Engineer: How does an antibody grip a surface where a helix rich in charged side chains runs beside an exposed, greasy loop? That is the problem at this site on Doc, the Death on curing toxin of Gammaproteobacteria.

The target sequence is: MKLTYTLEAVNDLIRLREFIEDKNPQAAQRIAKELIRGIKQLKSFPLMGVEVEEAPAPEMIRDLIIGGYIARYLVHSNEVYILRIWQHKEQRL

The starting antibody Fv is: VH: EVQLVQSGAEVKKPGESLKISCKGSGYSSTTLLIGWVRQMPGKGLEWMGIILVAENEARYSPSFQGQVTISADKSITTAYLQWSSLKASDTAMYYCARVNSLDTYDYWGQGTLVTVSS VL: DIVMTQTPLSSPVTLGQPASISCRSSQSLEGDGGYTILSWLQQRPGQPPRLLIYDVSKRFSGVPDRFSGSGAGTDFTLKISRVEAEDVGVYYCMQSTFSPPTFGGGTKVEIK

Backbone model:
Amino acid sequence: MKLTYTLEAVNDLIRLREFIEDKNPQAAQRIAKELIRGIKQLKSFPLMGVEVEEAPAPEMIRDLIIGGYIARYLVHSNEVYILRIWQHKEQRL
Amino acid sequence: EVQLVQSGAEVKKPGESLKISCKGSGYSSTTLLIGWVRQMPGKGLEWMGIILVAENEARYSPSFQGQVTISADKSITTAYLQWSSLKASDTAMYYCARVNSLDTYDYWGQGTLVTVSS
Amino acid sequence: DIVMTQTPLSSPVTLGQPASISCRSSQSLEGDGGYTILSWLQQRPGQPPRLLIYDVSKRFSGVPDRFSGSGAGTDFTLKISRVEAEDVGVYYCMQSTFSPPTFGGGTKVEIK
């Protein structure tokens, strides 16, 4: 399974890292690595996340929960696209 | 607390079928990954495969592809390892382990001893 | 598949003395994101494997601080600073950075 981050997802990672780094630089680095590792599991298990009920159409939009964070992704053909990443209480998309 | 409880020891003859189980508790069933590991008598550990319990979706080691079936029943948070026709060389201890979101095998079941002899 | 080579195969140690176990991989265990997923497992006689160290150097919950892990790239080490009677068993390294996960052949620690 090919895994691709959208520009929006990359920007979300940068925003989250910068926000945490202002408070705790060591935690920022650790959390970024944990997010990337957790998202990597989608290469093997693209259906691991929870389906997003409000999503229309048969395109598989799912949410993967990693600690206190959510990665929203699309499964299409043999590809996984990471669409957005946010902290659990932000409630994005 | 996360716990994995495996089914009891089995004594079988070559050619018989067998299905052993690994029941998890103490976590969300929607994120449960269970790996299966073989340990032949007096030998080391061999990775057999892994299953996403919620989707009944398994991946296999090349060495075990076509030799066993890994399946799951999400309603009871249980993973299974199954043989359609046992061989004497299947005699081993079989472990299940939870794989967390960081690809770490953190909690292990107690093991199921399978003995296959004439 | 990534081959994990452990040395020594057997480590007889005097009670209270240190033990050191080496694990070498056939290729670097550093993944695309800069992470390394290398674990150390302990299997006491007649017991299932138990996680000791994850992420090369982090102790799992309930693991005494006499256990430590280190390394990078292809070379990794588990150290027991003062071996106790309950540390007898076989120790395995395990890589999960790349699929399939693979184990070292094991190192038996015993009291001499």

Analyst: All structures and binding effects here are predictions rather than measurements, and may be mistaken. Numbering is sequential along each chain, not an antibody scheme. At the start, heavy-chain Leu33 and Leu52 lie against the target's loop residues Phe45 and Met48. Heavy-chain CDR-H3 and the light chain face the target helix, around Arg37, Lys40 and Gln41. Each mutant is compared with the template, the best design so far.

Engineer: What does heavy-chain S101G + light-chain Y35R do?

Analyst: It is predicted to be harmful. Heavy-chain Ser101 only grazes the helix, while light-chain Tyr35 rests on target Ile36, Arg37 and Lys40. Arginine might be repelled there, and glycine might loosen CDR-H3, but the mutant cannot be placed reliably and neither substitution is isolated.

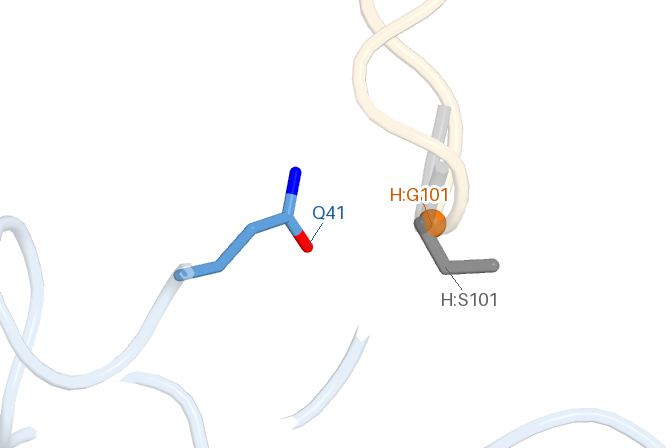
Heavy-chain S101G is overlaid on the template's pose near target Gln41, with the old side chain gray, the new orange and target residues blue. Only one of the repeated predictions is pictured each time, with dashes for its possible hydrogen bonds; the text follows the consensus of the predictions, so the two can differ.

Engineer: And heavy-chain L33G + L52D?

Analyst: Predicted affinity falls. These leucines, in CDR-H1 and CDR-H2, both cover target Phe45 and Met48. No dependable binding geometry emerges, but removing one side chain and charging the other probably spoils that nonpolar cover.

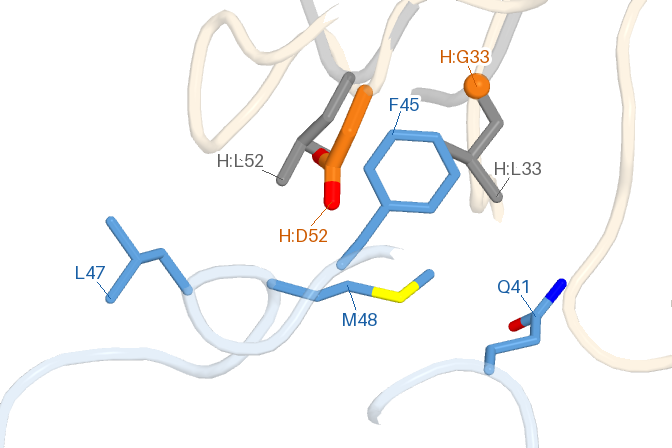
Heavy-chain L33G + L52D is overlaid on the template's pose beside target Gln41, Phe45, Leu47 and Met48.

Engineer: What about heavy-chain L33E alone?

Analyst: It scores below the template. Its placement is uncertain, but a carboxylate would presumably give up water against target Phe45 and Met48 without gaining a charged partner, a cost that leucine avoids.

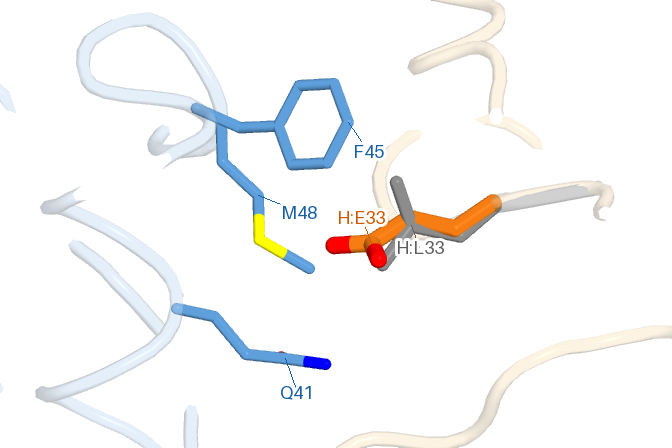
Heavy-chain L33E is overlaid on the template's pose beside target Gln41, Phe45 and Met48.

Engineer: How does light-chain D55W + T97D fare?

Analyst: The modelled interaction gets weaker. Asp55 in CDR-L2 forms a salt bridge with target Arg37, which tryptophan cannot make, while Thr97 in CDR-L3 just brushes target Lys40. Losing the bridge is a plausible cause, though the substitutions come together and the new contacts are unresolved.

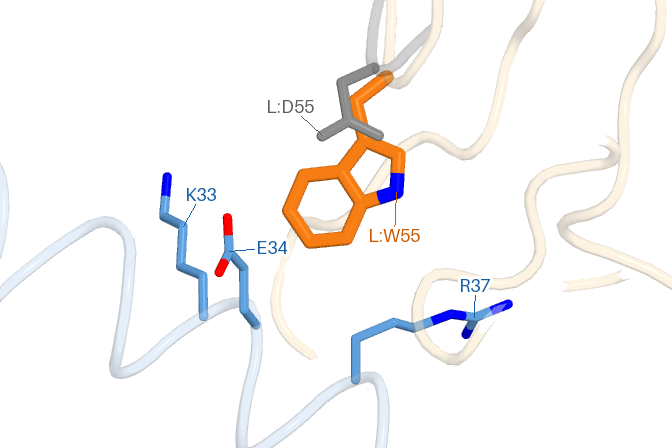
Light-chain D55W is shown with target Lys33, Glu34 and Arg37.

Engineer: What happens with heavy-chain E55R?

Analyst: Predicted affinity rises sharply, and this mutant becomes the template. Glutamate and arginine at this CDR-H2 position both lean on target Leu47. Arginine also comes near target Arg62, where like charges would ordinarily repel, so the contacts do not explain the gain.

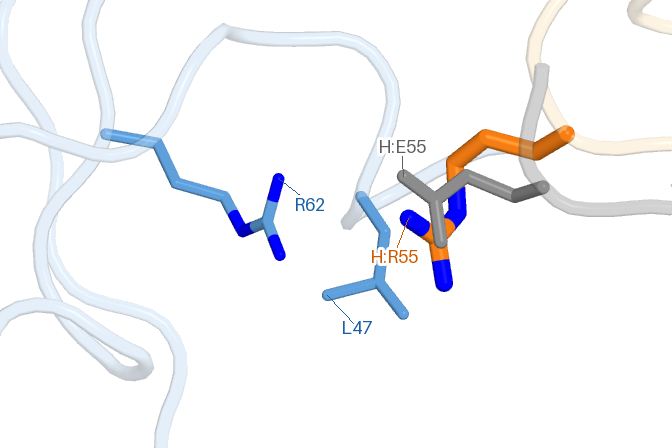
Heavy-chain E55R is shown with target Leu47 and Arg62.

Engineer: And heavy-chain N100E, in CDR-H3?

Analyst: It scores far below the template. The backbone of Asn100 hydrogen-bonds to target Gln41, whereas glutamate finds no lasting contact. Heavy-chain Ser101 and Leu102 also lose backbone hydrogen bonds to target Gly38 and Arg37. Despite new contacts, including a salt bridge from heavy-chain Asp103 to target Arg37, the loop seems to settle less well on the helix.

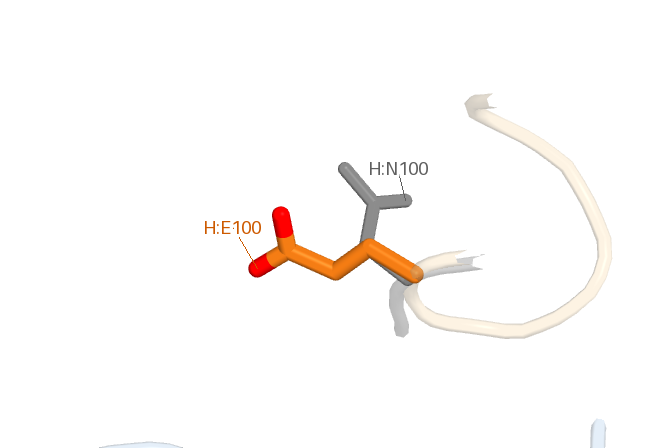
Heavy-chain N100E is shown with no target residue near enough to draw.

Engineer: What does heavy-chain L102H do?

Analyst: It is predicted to be harmful. Leucine lies against target Glu34 and Arg37; histidine keeps the Arg37 contacts and hydrogen-bonds to Glu34. Heavy-chain Asp103 gains a salt bridge to target Lys40, but heavy-chain Ser101 loses its bond to target Gly38, and light-chain Asp55 its bridge to target Lys33. The new polar contacts apparently do not repay the disturbance.

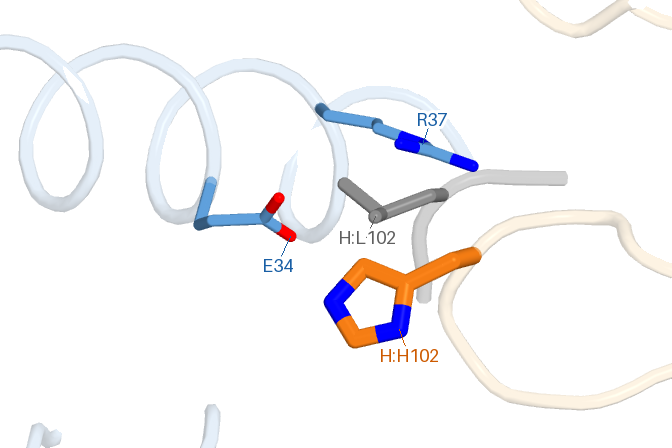
Heavy-chain L102H is shown with target Glu34 and Arg37.

Engineer: How about heavy-chain L33Y?

Analyst: Predicted affinity falls steeply, and the complex has no trustworthy arrangement. Tyrosine may be too bulky or too polar for leucine's place against target Phe45 and Met48. Together with the glutamate result, this suggests a need for a moderately sized nonpolar side chain.

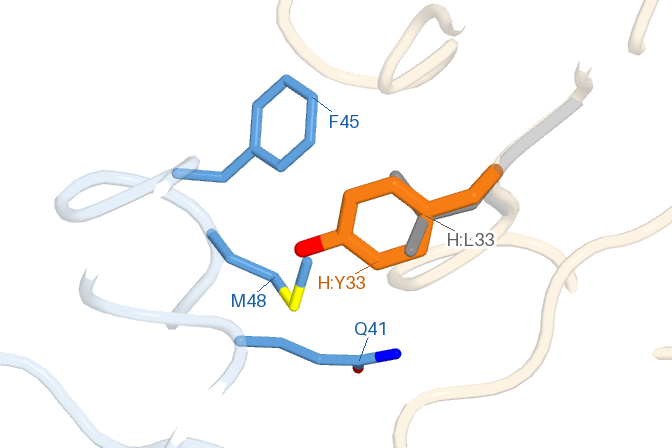
Heavy-chain L33Y is overlaid on the template's pose beside target Gln41, Phe45 and Met48.

Engineer: And heavy-chain L102D?

Analyst: The modelled interaction gets weaker. Aspartate still touches target Arg37 but lacks leucine's backbone hydrogen bond to it and the contact with target Glu34, which may repel another acid. A new bridge between heavy-chain Asp103 and target Lys40 does not appear to compensate.

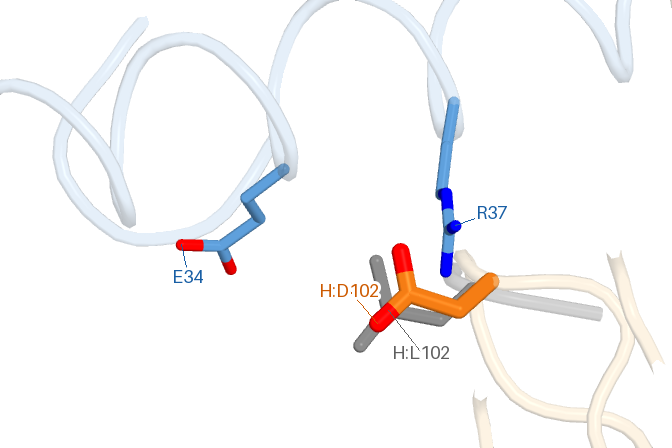
Heavy-chain L102D is shown with target Glu34 and Arg37.

Engineer: What about light-chain G31D, in CDR-L1?

Analyst: It is predicted to be helpful and joins heavy-chain E55R in the template. Glycine has no stable contact, while aspartate forms salt bridges with target Arg37 and Lys40, probably helping by matching their positive charge. Target Arg37 also changes partners, gaining heavy-chain Asp103 while losing light-chain Tyr35 and Asp55 and its hydrogen bond to heavy-chain Leu102.

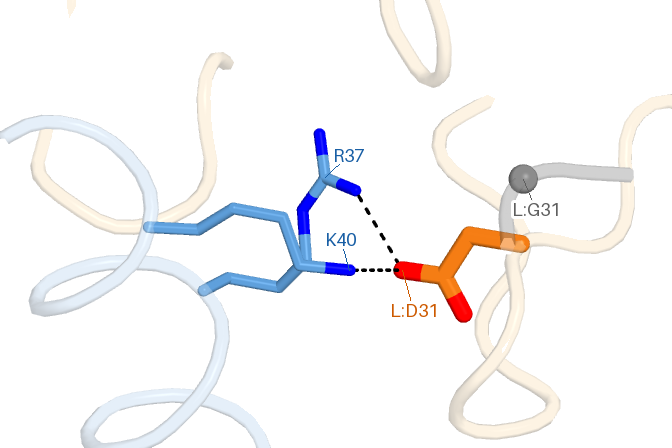
Light-chain G31D is shown with target Arg37 and Lys40.

Engineer: What comes of heavy-chain T31S + light-chain T36A?

Analyst: The pair is predicted to be harmless, with no clear gain, so the template stays. Heavy-chain Thr31 skims target Leu64 and Ile65, and serine instead settles against target Met48. Light-chain position 36 loses its backbone hydrogen bond to target Lys33. These effects may cancel, or both may be small.

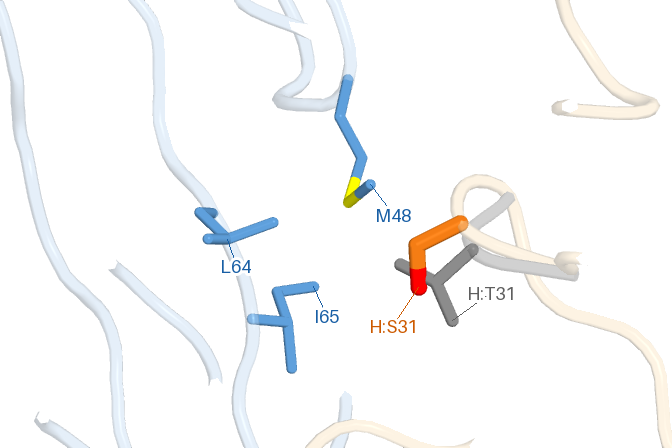
Heavy-chain T31S is shown with target Met48, Leu64 and Ile65.

Engineer: And heavy-chain R55W?

Analyst: The modelled interaction gets much weaker. Tryptophan meets target Leu47, as arginine and glutamate do, so that contact alone cannot account for their order. Arginine's combination of flexibility and positive charge may matter, but that remains a guess.

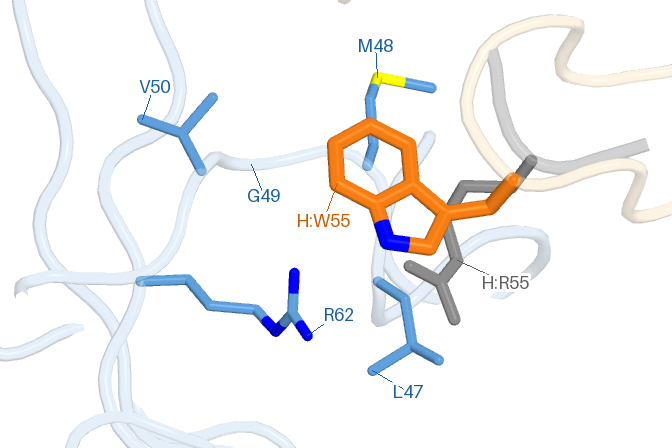
Heavy-chain R55W is shown with target Leu47, Met48, Gly49, Val50 and Arg62.

Engineer: How does heavy-chain T31N + light-chain I37D fare?

Analyst: It scores above the template, and both substitutions are carried forward. Heavy-chain Asn31 trades threonine's glancing contacts for packing against target Met48. Light-chain Ile37 simply rests on target Arg37; aspartate keeps that contact and adds salt bridges to it and to target Lys33. Meanwhile, heavy-chain Asp103 loses its bridge to target Arg37, and light-chain Asp31 its bridge to target Lys40. Charge pairing plausibly contributes, but neither substitution can be credited alone.

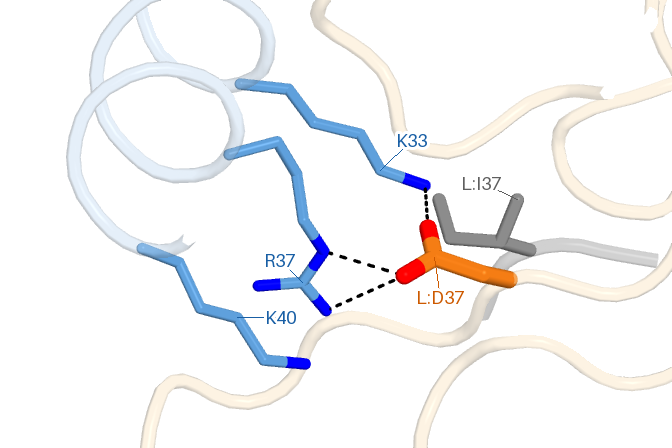
Light-chain I37D is shown with target Lys33, Arg37 and Lys40.

Engineer: What does light-chain D31Y do?

Analyst: Predicted affinity falls. Tyrosine lies along target Lys40 and hydrogen-bonds to target Lys43, but gives up aspartate's salt bridge to target Arg37. Although light-chain Asp55 picks up that arginine, the comparison with both glycine and tyrosine suggests that position 31 benefits from negative charge.

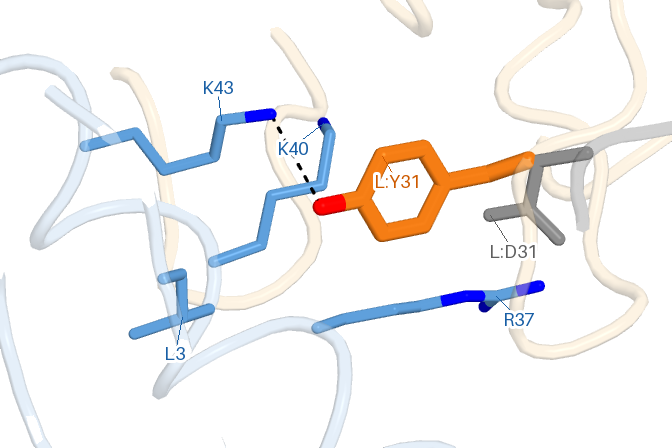
Light-chain D31Y is shown with target Leu3, Arg37, Lys40 and Lys43.

Engineer: And light-chain G33D?

Analyst: It scores about level with the template and is not kept. Where glycine has no steady partner, aspartate touches target Ile36 and bridges to target Lys40. Other contacts come and go, with light-chain Tyr35 and Thr97 losing backbone hydrogen bonds to the helix. Another acid in CDR-L1 may just redistribute interactions.

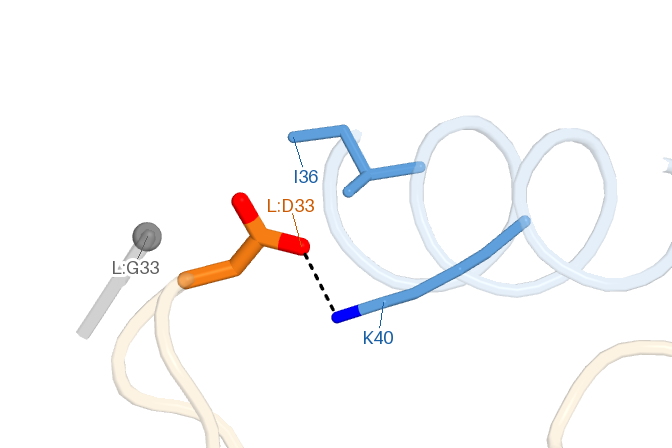
Light-chain G33D is shown with target Ile36 and Lys40.

Engineer: What about heavy-chain D103A?

Analyst: It is predicted to be harmful. In this template Asp103 hydrogen-bonds to target Gln41, which alanine hardly reaches. Losing that polar partner probably explains the decline, even though light-chain Asp31 regains its bridge to target Lys40.

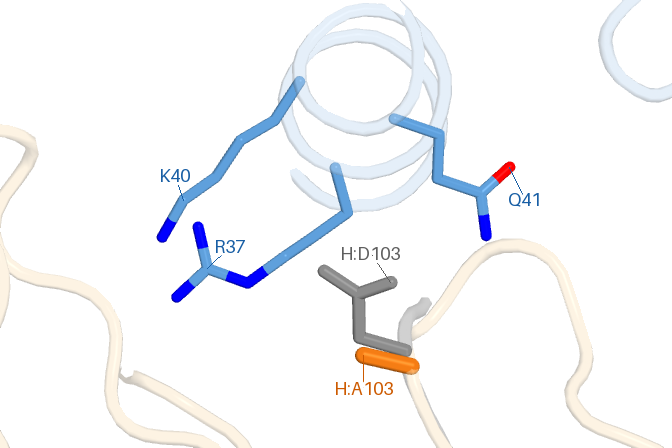
Heavy-chain D103A is shown with target Arg37, Lys40 and Gln41.

Engineer: How does heavy-chain L102Q compare?

Analyst: It scores below the template. Leucine now sits against target Lys33 and Glu34, while glutamine shifts to target Arg37. Light-chain Thr36 and Asp37 lose their polar links to target Lys33, although light-chain Asp31 gains one to Lys40. With histidine and aspartate also disfavored, leucine may suit the nonpolar stems of these charged target residues.

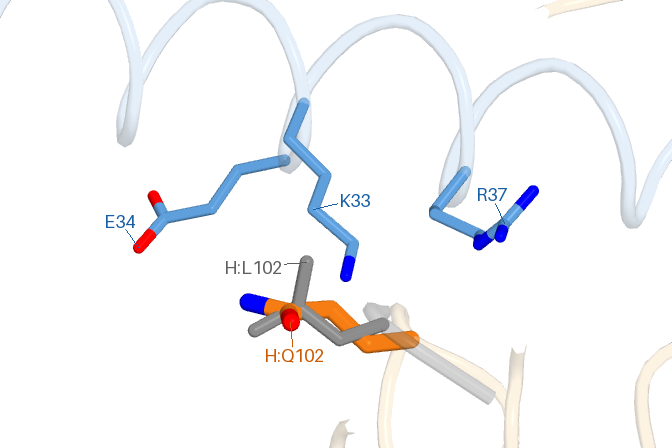
Heavy-chain L102Q is shown with target Lys33, Glu34 and Arg37.

Engineer: And heavy-chain S101T?

Analyst: Predicted affinity is essentially unchanged, so serine stays. Threonine keeps the backbone-to-backbone hydrogen bond with target Gly38 but drops serine's bond to target Glu34, while heavy-chain Leu102 regains contact with target Arg37. The Glu34 bond may therefore be dispensable.

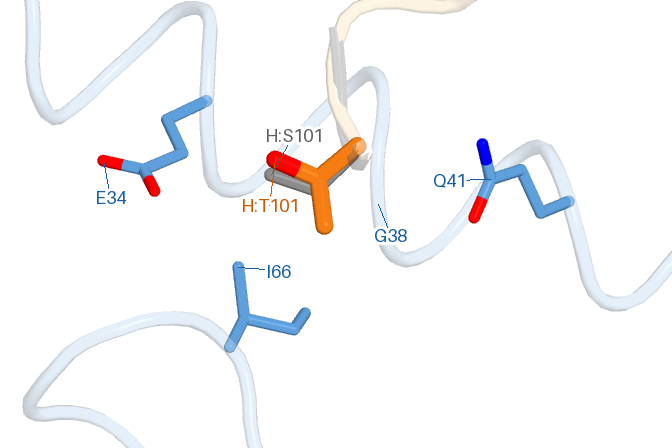
Heavy-chain S101T is shown with target Glu34, Gly38, Gln41 and Ile66.

Engineer: Which design comes out best overall?

Analyst: The one carrying heavy-chain T31N + E55R and light-chain G31D + I37D. It scores far above the start, and its interface is predicted with confidence.

Its sequence is: VH: EVQLVQSGAEVKKPGESLKISCKGSGYSSTNLLIGWVRQMPGKGLEWMGIILVARNEARYSPSFQGQVTISADKSITTAYLQWSSLKASDTAMYYCARVNSLDTYDYWGQGTLVTVSS VL: DIVMTQTPLSSPVTLGQPASISCRSSQSLEDDGGYTDLSWLQQRPGQPPRLLIYDVSKRFSGVPDRFSGSGAGTDFTLKISRVEAEDVGVYYCMQSTFSPPTFGGGTKVEIK

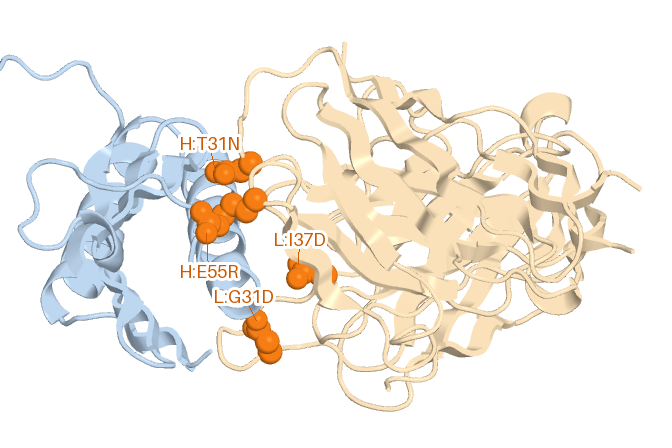
The whole final complex shows the target in pale blue and the binder in pale orange, with side chains that differ from the start as orange spheres.

Engineer: So what does this target want from a binder?

Analyst: The predictions favor nonpolar cover for target Phe45 and Met48, supplied by heavy-chain Leu33, Ile50 and Leu52, with the clearest evidence for Leu33. They strongly favor arginine at heavy-chain 55, for unclear reasons. Along the helix, they favor heavy-chain Asn100 and Asp103 hydrogen-bonding to target Gln41, serine or threonine at heavy-chain 101, and leucine at 102. Target Lys33, Arg37 and Lys40 are best met by light-chain acids around Tyr35: Asp31, and probably Asp37 and Asp55, though a further acid at light-chain 33 adds nothing evident.

They argue against an acid or a large aromatic at heavy-chain 33 or 55, glutamate at heavy-chain 100, polar replacements at heavy-chain 102, and giving up the aspartates at heavy-chain 103 or light-chain 31.